User: The target is Immunity protein 50, possibly just one domain of it: MILEFNELPWSDATLVAVSVDRSNPGNQDEVVVHVRWPDGRNEQVTFVECRGARLALNFGVLGEDTIERAYVDDGSEVLADCRQRWAASGVLLPELQCFRIETCTTGSSLDILAMSWQVDPQ

The starting antibody Fv is: VH: EVKLEESGGGLVQPGGSMKLSCAASGFKFNRHSINWVRQSPEKGLEWVAEIRSRTNSYAIYYAESVKERFTILRDDSKSSVYLQMNSLRAEDTGIYYCSRLPTGLSSNENDLRNVWGAGTTVTVSS VL: DIQMTQSPTSLSASVGETVTITCRTSENIFTYLTWYQQKQGKSPQVLVYNADYLEDGVPSRFSGSGSGTQYSLKINSLQPEDFGTYYCQHYSKYPYTFGGGTKLEIK

The predicted pose of the binder on its target:
């Protein structure tokens, strides 16, 4: 549910890792974001049936990369561009959303285009 | 229709071996962890093993009581999970379920997070 | 291993009553808790996951709550089909463990 993504305790969470497995393309197009929530739990957020991802990652800062905010970006240009490219091939993606994650420690950002997502303990 | 279907149970002598199978249908099997859970009157419900999906590198976990005797395996091309049980003991007697346990949250409106099979009975007796 | 203590072990109640079953854990499980119902001769069925999320198709008279080491399942206005055995299970860390069960019987 869209509101449930925004309601996760993103503020002051730690971005621990981002992983992408490209070995099964088309069948398993996923981005996995590993987080530690403010209460100390470790979970992974898996974005499922992805159609794109833009990762702007900054490095070189000693310390945890704290998430400033994460949300469903209804006005995403990355989403609009992706939908337009698929529509030119006759494919409509009405369920596709852009999930945006921004960090304050490094100033990194993730834009992930996915059909759905899930959260699992780790 | 989403379902899990166990098979392979039966009577076996202590020290023997048995292989259980779990066939899945009606969902995207390769995206899910699958668990074996057993039930007996003496111990109630007892988690036995989990094999995670490709997303989690097929990680495998066992209950201490079965570690090094049982092996969980999956074959995504056949939508199946197996439990190879060796050096069986009387305390392994019970009903064995395969299950897709609900362990998280999902935005997928078509996804069933909980699936249990009907179970297959294993009796370890001389 | 995390110990899961359910109370009561058994409970008699009449149709229309409201009952509460509790599950106490030996350490913080961070709401990683599932409630199951098991009818005689059937496999367990999920009622509530993540402590307070109702599984699709489960009647709204069921509700879960709790945090930390104490969790509850509440059943409002019991119906005849609600009698059976209820289990809690955590998935906070390996191994996953279950409570000993609560048998809910018709009075």
């Amino acid at each position: 549910m869209i509101l449930e993504f925004n309601e996760l305790p993103w503020s002051d969470a730690t971005l621990v890792a981002v992983s992408v497995d490209r070995s099964n393309p088309g069948n398993q197009d996923e981005v996995v974001v590993h987080v530690r929530w403010p209460d100390g739990r470790n979970e992974q957020v898996t974005f499922v049936e992805c159609r794109g991802a833009r990762l702007a990652l900054n490095f070189g800062v000693l310390g945890e990369d704290t998430i400033e905010r994460a949300y469903v970006d209804d006005g995403s240009e990355v989403l609009a561009d992706c939908r337009q490219r698929w529509a030119a091939s006759g494919v409509l993606l009405p369920e596709l959303q852009c999930f945006r994650i921004e960090t304050c420690t490094t100033g990194s950002s993730l834009d992930i285009l996915a059909m759905s997502w899930q959260v699992d303990p780790q | 229709e989403v379902k899990l279907e166990e098979s392979g149970g039966g009577l076996v002598q202590p020290g023997g071996s048995m292989k259980l199978s779990c066939a899945a249908s009606g969902f995207k099997f390769n995206r899910h962890s699958i668990n074996w859970v057993r039930q007996s009157p003496e111990k109630g419900l007892e988690w036995v093993a989990e094999i995670r999906s490709r997303t989690n590198s097929y990680a495998i976990y066992y209950a201490e009581s079965v570690k090094e005797r049982f092996t969980i395996l999956r074959d995504d091309s056949k939508s199946s999970v197996y439990l190879q049980m060796n050096s069986l003991r009387a305390e392994d007697t019970g009903i064995y379920y395969c299950s897709r346990l609900p362990t998280g949250l999902s935005s997928n409106e078509n996804d069933l997070r909980n699936v249990w099979g009907a179970g297959t009975t294993v009796t370890v007796s001389s | 291993d995390i110990q899961m203590t359910q109370s009561p072990t058994s409970l008699s109640a009449s149709v229309g009553e409201t009952v509460t079953i509790t599950c106490r854990t030996s350490e913080n499980i961070f709401t990683y808790l599932t409630w199951y119902q098991q009818k005689q001769g059937k496999s367990p069925q999920v009622l509530v996951y993540n402590a307070d999320y109702l599984e699709d198709g489960v009647p709204s008279r069921f509700s879960g709550s709790g945090s930390g080491t104490q969790y509850s399942l509440k059943i409002n206005s019991l119906q005849p089909e609600d009698f059976g055995t209820y289990y809690c299970q955590h998935y906070s860390k390996y191994p996953y463990t279950f409570g000993g069960g609560t048998k809910l019987e018709i009075k």

Where does it sit on the target?

Expert: All structures and binding effects here are computed estimates, still to be confirmed by experiment. Numbering is sequential along each chain; HC and LC mark the antibody's heavy and light chains, and unmarked residues are the target's.

In CDR-H3, HC Leu105 and HC Ser107 form backbone hydrogen bonds with a target strand at Val119 and Trp117. CDR-H2 reaches a polar patch including Asp21, Gln28, Glu30 and Gln44, and HC Arg31 in CDR-H1 makes a salt bridge with Glu49. Light-chain aromatics lie against Arg41, Glu43 and Pro121.

User: What happens with HC Glu109 to Tyr, LC Tyr32 to Phe and LC Tyr91 to Pro?

Expert: Predicted affinity decreases sharply, so the start remains the working design. The variant has no reliable pose, leaving only the old contacts to go on. HC Glu109 has no stable partner, LC Tyr32 hydrogen-bonds to Glu43, and LC Tyr91 rests on Pro121. Phe lacks the hydroxyl for that bond and Pro could distort CDR-L3, but the effects cannot be separated.

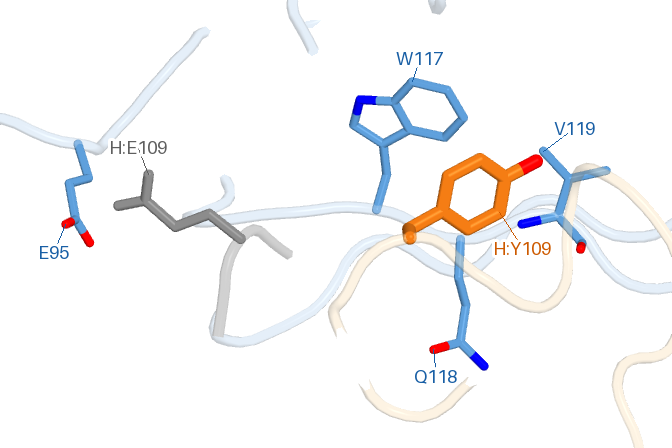
HC Glu109 to Tyr, overlaid on the starting pose, with the old side chain gray, the new one orange, and target residues Glu95, Trp117, Gln118 and Val119 blue. Only one of the repeated predictions is pictured each time, with dashes for its possible hydrogen bonds; only those that persist from model to model count as bonds in the text.

User: What about HC Thr103 to Leu, HC Gly104 to Thr and HC Glu109 to Lys, all in CDR-H3?

Expert: This step brings a large increase in predicted affinity, and all three edits enter the working design. The old residues at HC 103 and 104 only graze the target. HC Leu103 now lies against Gln118 and Asp120, while HC Thr104 hydrogen-bonds to Glu43 and pairs with the Val119 backbone. HC Lys109, like the Glu, finds no lasting contact. A closer fit along the strand may explain the gain, though no edit can take sole credit.

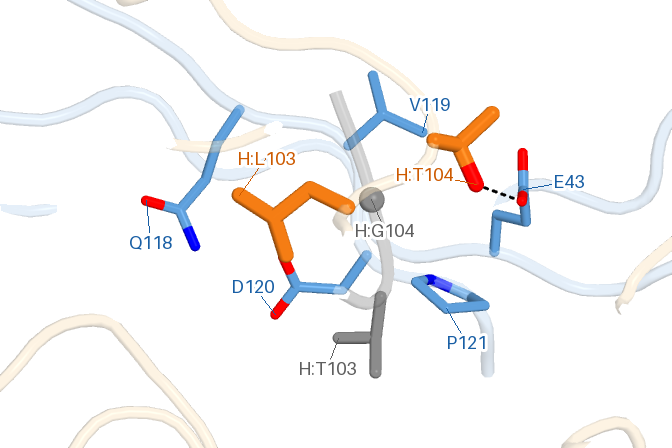
HC Gly104 to Thr and HC Thr103 to Leu, with Glu43, Gln118, Val119 and Asp120.

User: And HC Leu101 to Gln with HC Leu105 to Tyr?

Expert: Predicted affinity increases, and both are kept. HC 101 makes no steady contact either way. HC Leu105 occupies a hydrophobic patch around Leu8, Trp117 and Val119. Tyr stays there, keeps the backbone pairing, extends to Pro9 and Trp37, and hydrogen-bonds to Arg41. A ring with a polar tip plausibly suits a greasy patch with a charged rim, although HC Gln101 could contribute indirectly.

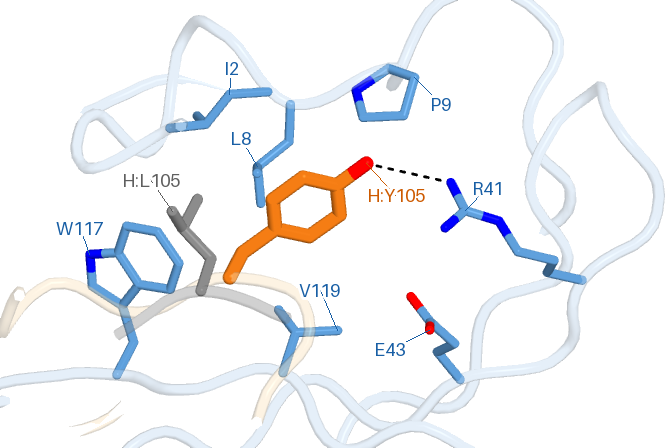
HC Leu105 to Tyr, with Leu8, Pro9, Arg41, Trp117 and Val119.

User: How does HC Asn56 to His fare, in CDR-H2?

Expert: It increases predicted affinity and joins the working design. Asn hydrogen-bonds to Gln44, whereas His lies against Gln44 and Asp120 and hydrogen-bonds to the latter. Nearby, HC Arg52 gains a salt bridge with Asp120 and a bond to the Gln122 backbone. The imidazole seems to offer both a flat face and a donor for the carboxylate.

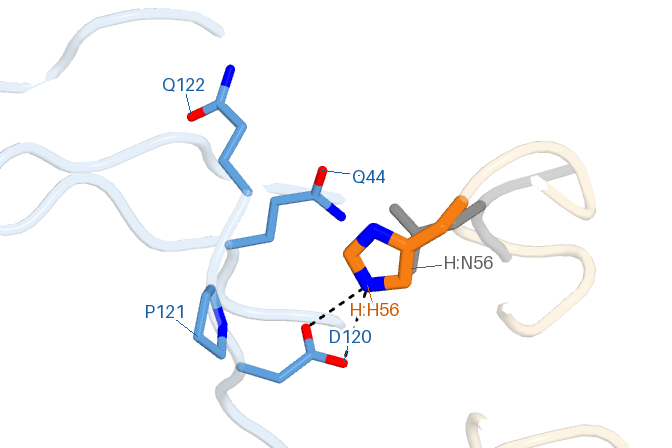
HC Asn56 to His, with Gln44, Asp120, Pro121 and Gln122.

User: Suppose HC Tyr105 goes to Arg, HC Ser107 to Gly and HC Asn108 to Asp?

Expert: Predicted affinity decreases greatly, and none is kept. HC Arg105 loses Pro9 and the Arg41 bond, and brings charge into the hydrophobic patch. HC Gly107 keeps the backbone pairing with Trp117 but lacks Ser's other contacts there. HC 108 is marginal before and after. The HC Arg52 salt bridge also disappears, so several losses may add up.

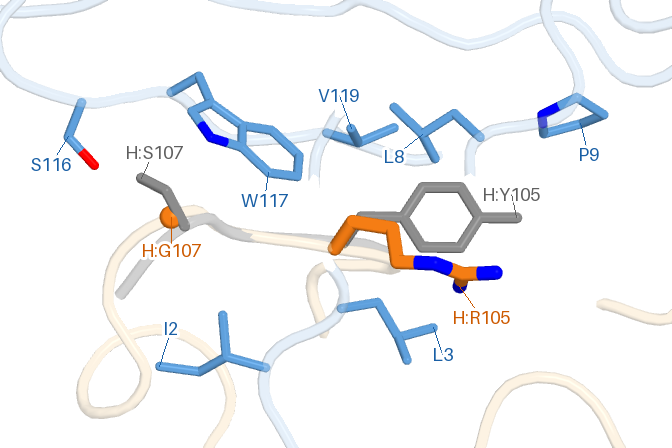
HC Tyr105 to Arg and HC Ser107 to Gly, with Leu8, Pro9, Trp117 and Val119.

User: What do HC Ser106 to Asn and HC Ser107 to Asn do?

Expert: The result is a large decrease in predicted affinity, so both serines stay. HC 106, previously just brushing the target, bonds to the backbone of Met1, Leu3 and Trp117. HC Asn107 touches Glu4 and Trp117 but loses Ser's hydrogen bonds to Trp117, and HC Arg52 lets go of Asp120. The new bonds apparently do not repay the disturbed strand pairing.

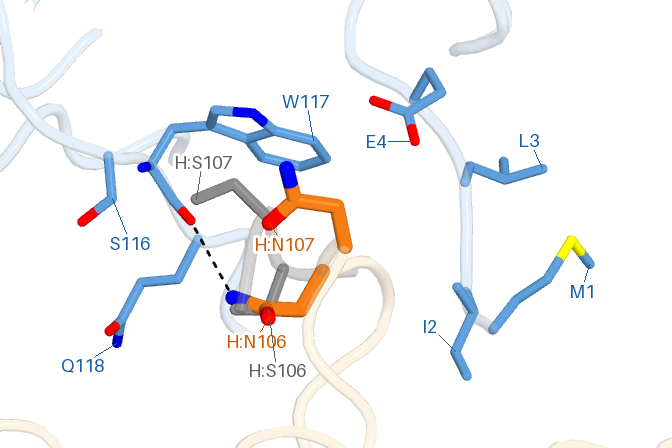
HC Ser107 to Asn and HC Ser106 to Asn, with Met1, Leu3, Glu4 and Trp117.

User: How about HC Tyr105 to Phe with HC Leu112 to Val?

Expert: Predicted affinity decreases, and the working design stands. Phe keeps the hydrophobic contacts but has no hydroxyl for Arg41. The shorter Val no longer reaches Met1 and Ile2 as HC Leu112 does. Either loss could be responsible.

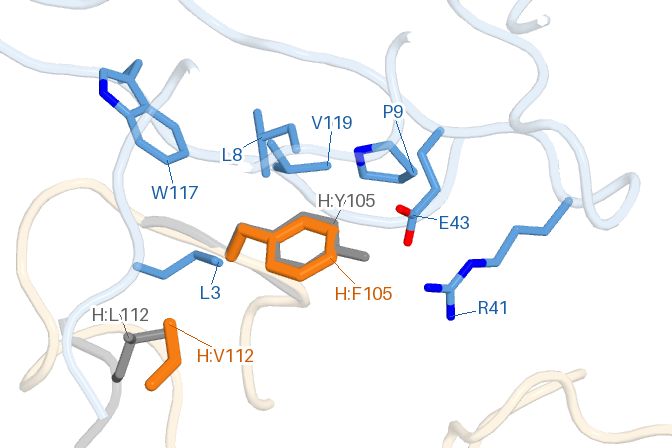
HC Tyr105 to Phe and HC Leu112 to Val, with Leu3, Leu8, Arg41 and Trp117.

User: In CDR-L2, what of LC Tyr53 to Phe and LC Leu54 to Phe?

Expert: Predicted affinity is essentially unchanged, and neither is adopted. Either ring at LC 53 rests on Met1, suggesting the hydroxyl matters little. LC 54 goes from grazing Met1 to no steady contact.

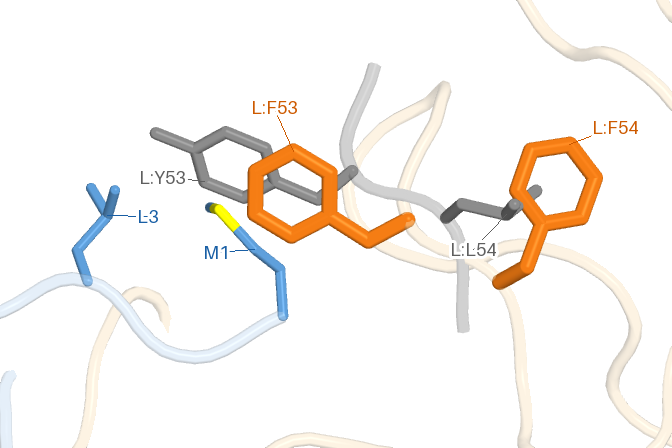
LC Tyr53 to Phe and LC Leu54 to Phe, with Met1 and Leu3.

User: And HC Thr55 to Asn with HC Thr104 to Gln?

Expert: Together they decrease predicted affinity steeply, so both threonines remain. HC Asn55 trades hydrogen bonds with Gln28 and Glu30 for one with Thr46. HC Gln104 keeps the backbone pairing but loses the bond to Glu43, and HC Arg52 loses its salt bridge. Thr's short reach may place a hydroxyl where these longer amides cannot bond.

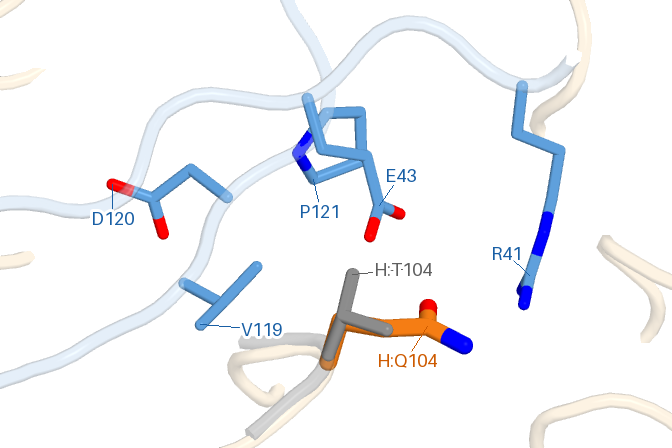
HC Thr104 to Gln, with Arg41, Glu43 and Val119.

User: What follows from HC Arg31 to Phe and HC Leu112 to Arg?

Expert: A large decrease in predicted affinity, so both are set aside. HC Phe31 keeps the Val48 contact and the backbone bond to Gln118, but cannot form a salt bridge with Glu49. HC Arg112 leaves Met1 and only skims Ile2. The bonds from HC Arg52 to Asp120 and HC Tyr105 to Arg41 also vanish. Each edit probably mismatches its surroundings, though their shares are unknown.

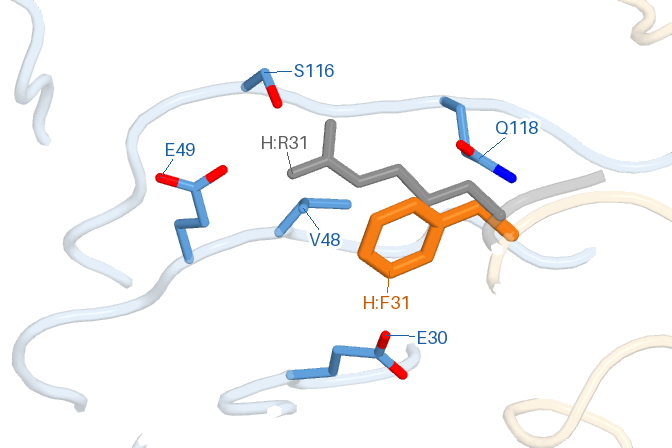
HC Arg31 to Phe, with Val48, Glu49 and Gln118.

User: What does HC Thr55 to Ile do alone?

Expert: Predicted affinity decreases, and Thr stays. Ile is also branched and still touches Thr46, but cannot hydrogen-bond to Gln28 or Glu30. HC Arg54 gains a salt bridge with Glu30, while HC Arg52 loses its own with Asp120. Since Asn misses the same Gln28 and Glu30 bonds, Thr's hydroxyl likely matters.

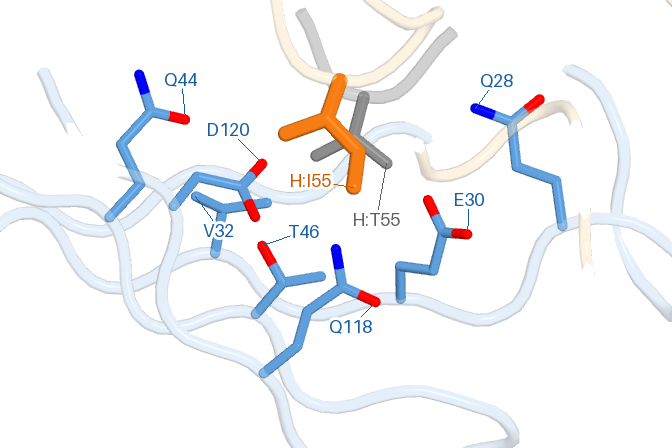
HC Thr55 to Ile, with Gln28, Glu30 and Thr46.

User: And LC Asn50 to Ser, in CDR-L2?

Expert: Predicted affinity holds about level, and the edit is not carried forward. Asn only brushes Arg41 and Ser has no stable contact, so little seems at stake.

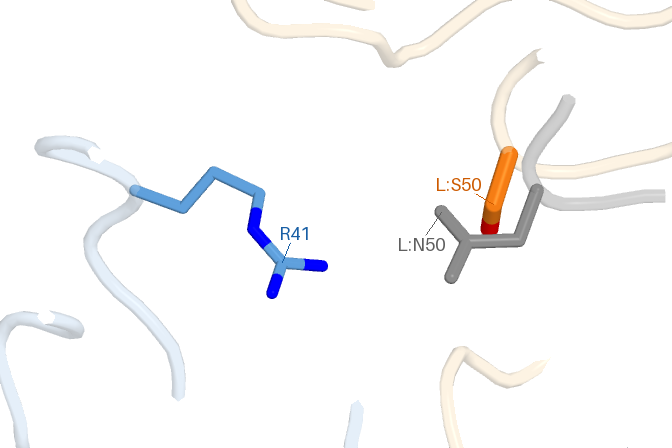
LC Asn50 to Ser, with Arg41.

User: What about HC Leu103 to Arg, HC Tyr105 to Arg and HC Ser107 to Met?

Expert: Predicted affinity decreases markedly, leaving the working design as it is. HC Arg103 adds a salt bridge with Asp120 and a bond to Gln118. However, HC Arg105 loses Leu8 and Pro9 and sits near the like-charged Arg41, HC Met107 drops the hydrogen bonds to Trp117, and HC Arg31 shifts from Glu49 to Glu30. These changes may mask any benefit at HC 103.

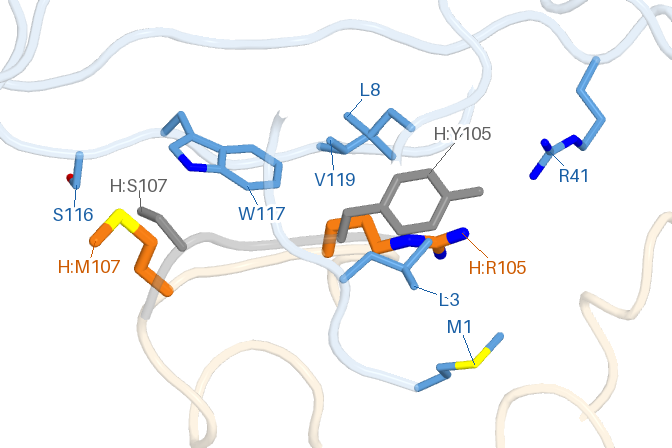
HC Tyr105 to Arg and HC Ser107 to Met, with Leu8, Arg41, Trp117 and Val119.

User: How does HC Arg54 to His compare?

Expert: There is no clear change in predicted affinity, and Arg is retained. Arg hydrogen-bonds to Ser23 and Gln28; His lies against Gln28 and bonds to Glu30, which HC Thr55 releases. The exchange appears roughly even.

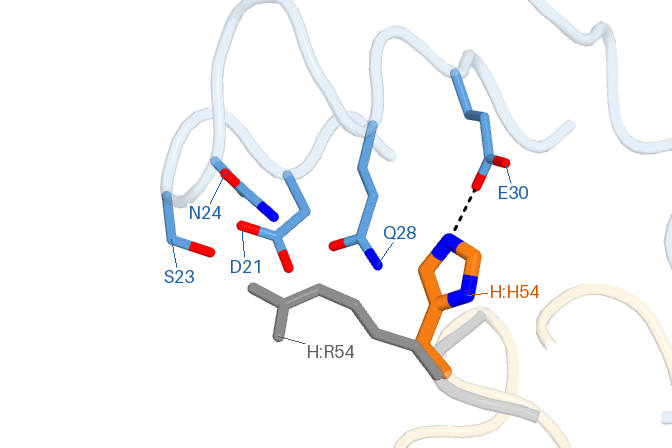
HC Arg54 to His, with Ser23, Asn24, Gln28 and Glu30.

User: Which design comes out best?

Expert: The one carrying HC Asn56 to His, Leu101 to Gln, Thr103 to Leu, Gly104 to Thr, Leu105 to Tyr and Glu109 to Lys, all on the heavy chain. Its modelled interface is confident, and its predicted affinity is far above the start's.

Its sequence is: VH: EVKLEESGGGLVQPGGSMKLSCAASGFKFNRHSINWVRQSPEKGLEWVAEIRSRTHSYAIYYAESVKERFTILRDDSKSSVYLQMNSLRAEDTGIYYCSRQPLTYSSNKNDLRNVWGAGTTVTVSS VL: DIQMTQSPTSLSASVGETVTITCRTSENIFTYLTWYQQKQGKSPQVLVYNADYLEDGVPSRFSGSGSGTQYSLKINSLQPEDFGTYYCQHYSKYPYTFGGGTKLEIK

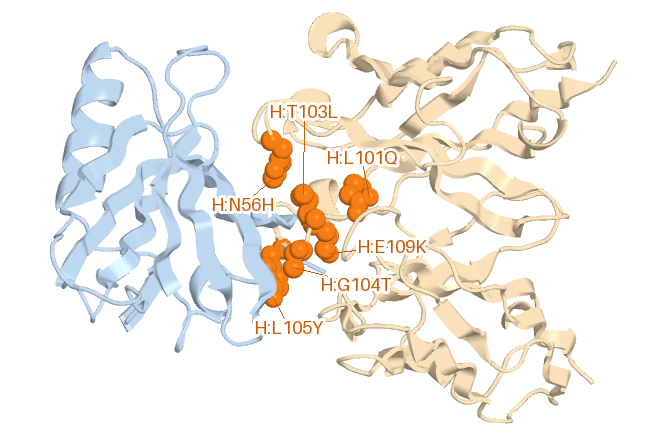
The whole final complex, with the target pale blue, the antibody pale orange, and side chains that differ from the start as orange spheres.

User: So what does this target want from a binder?

Expert: The predictions favor a CDR-H3 paired with the backbone of Trp117 and Val119. Along it, they favor Leu at HC 103, Thr at HC 104 for Glu43, Tyr at HC 105 to cover the hydrophobic patch and reach Arg41, a small Ser at HC 107, and Leu at HC 112 against Met1 and Ile2. These preferences are inferred from combined edits.

Around that core, they favor donors and positive charges facing the target's acids: HC Arg31 for Glu49, HC Thr55 for Gln28 and Glu30, and HC Arg52 and HC His56 for Asp120. LC Tyr32 supplies a ring and a hydroxyl at Glu43. HC 54 and the tested CDR-L2 positions look more tolerant.

The predictions argue against positive charge at HC 105, bulkier residues at HC 107, removing hydroxyls that bond to the target, and changes that pull HC Arg52 away from Asp120.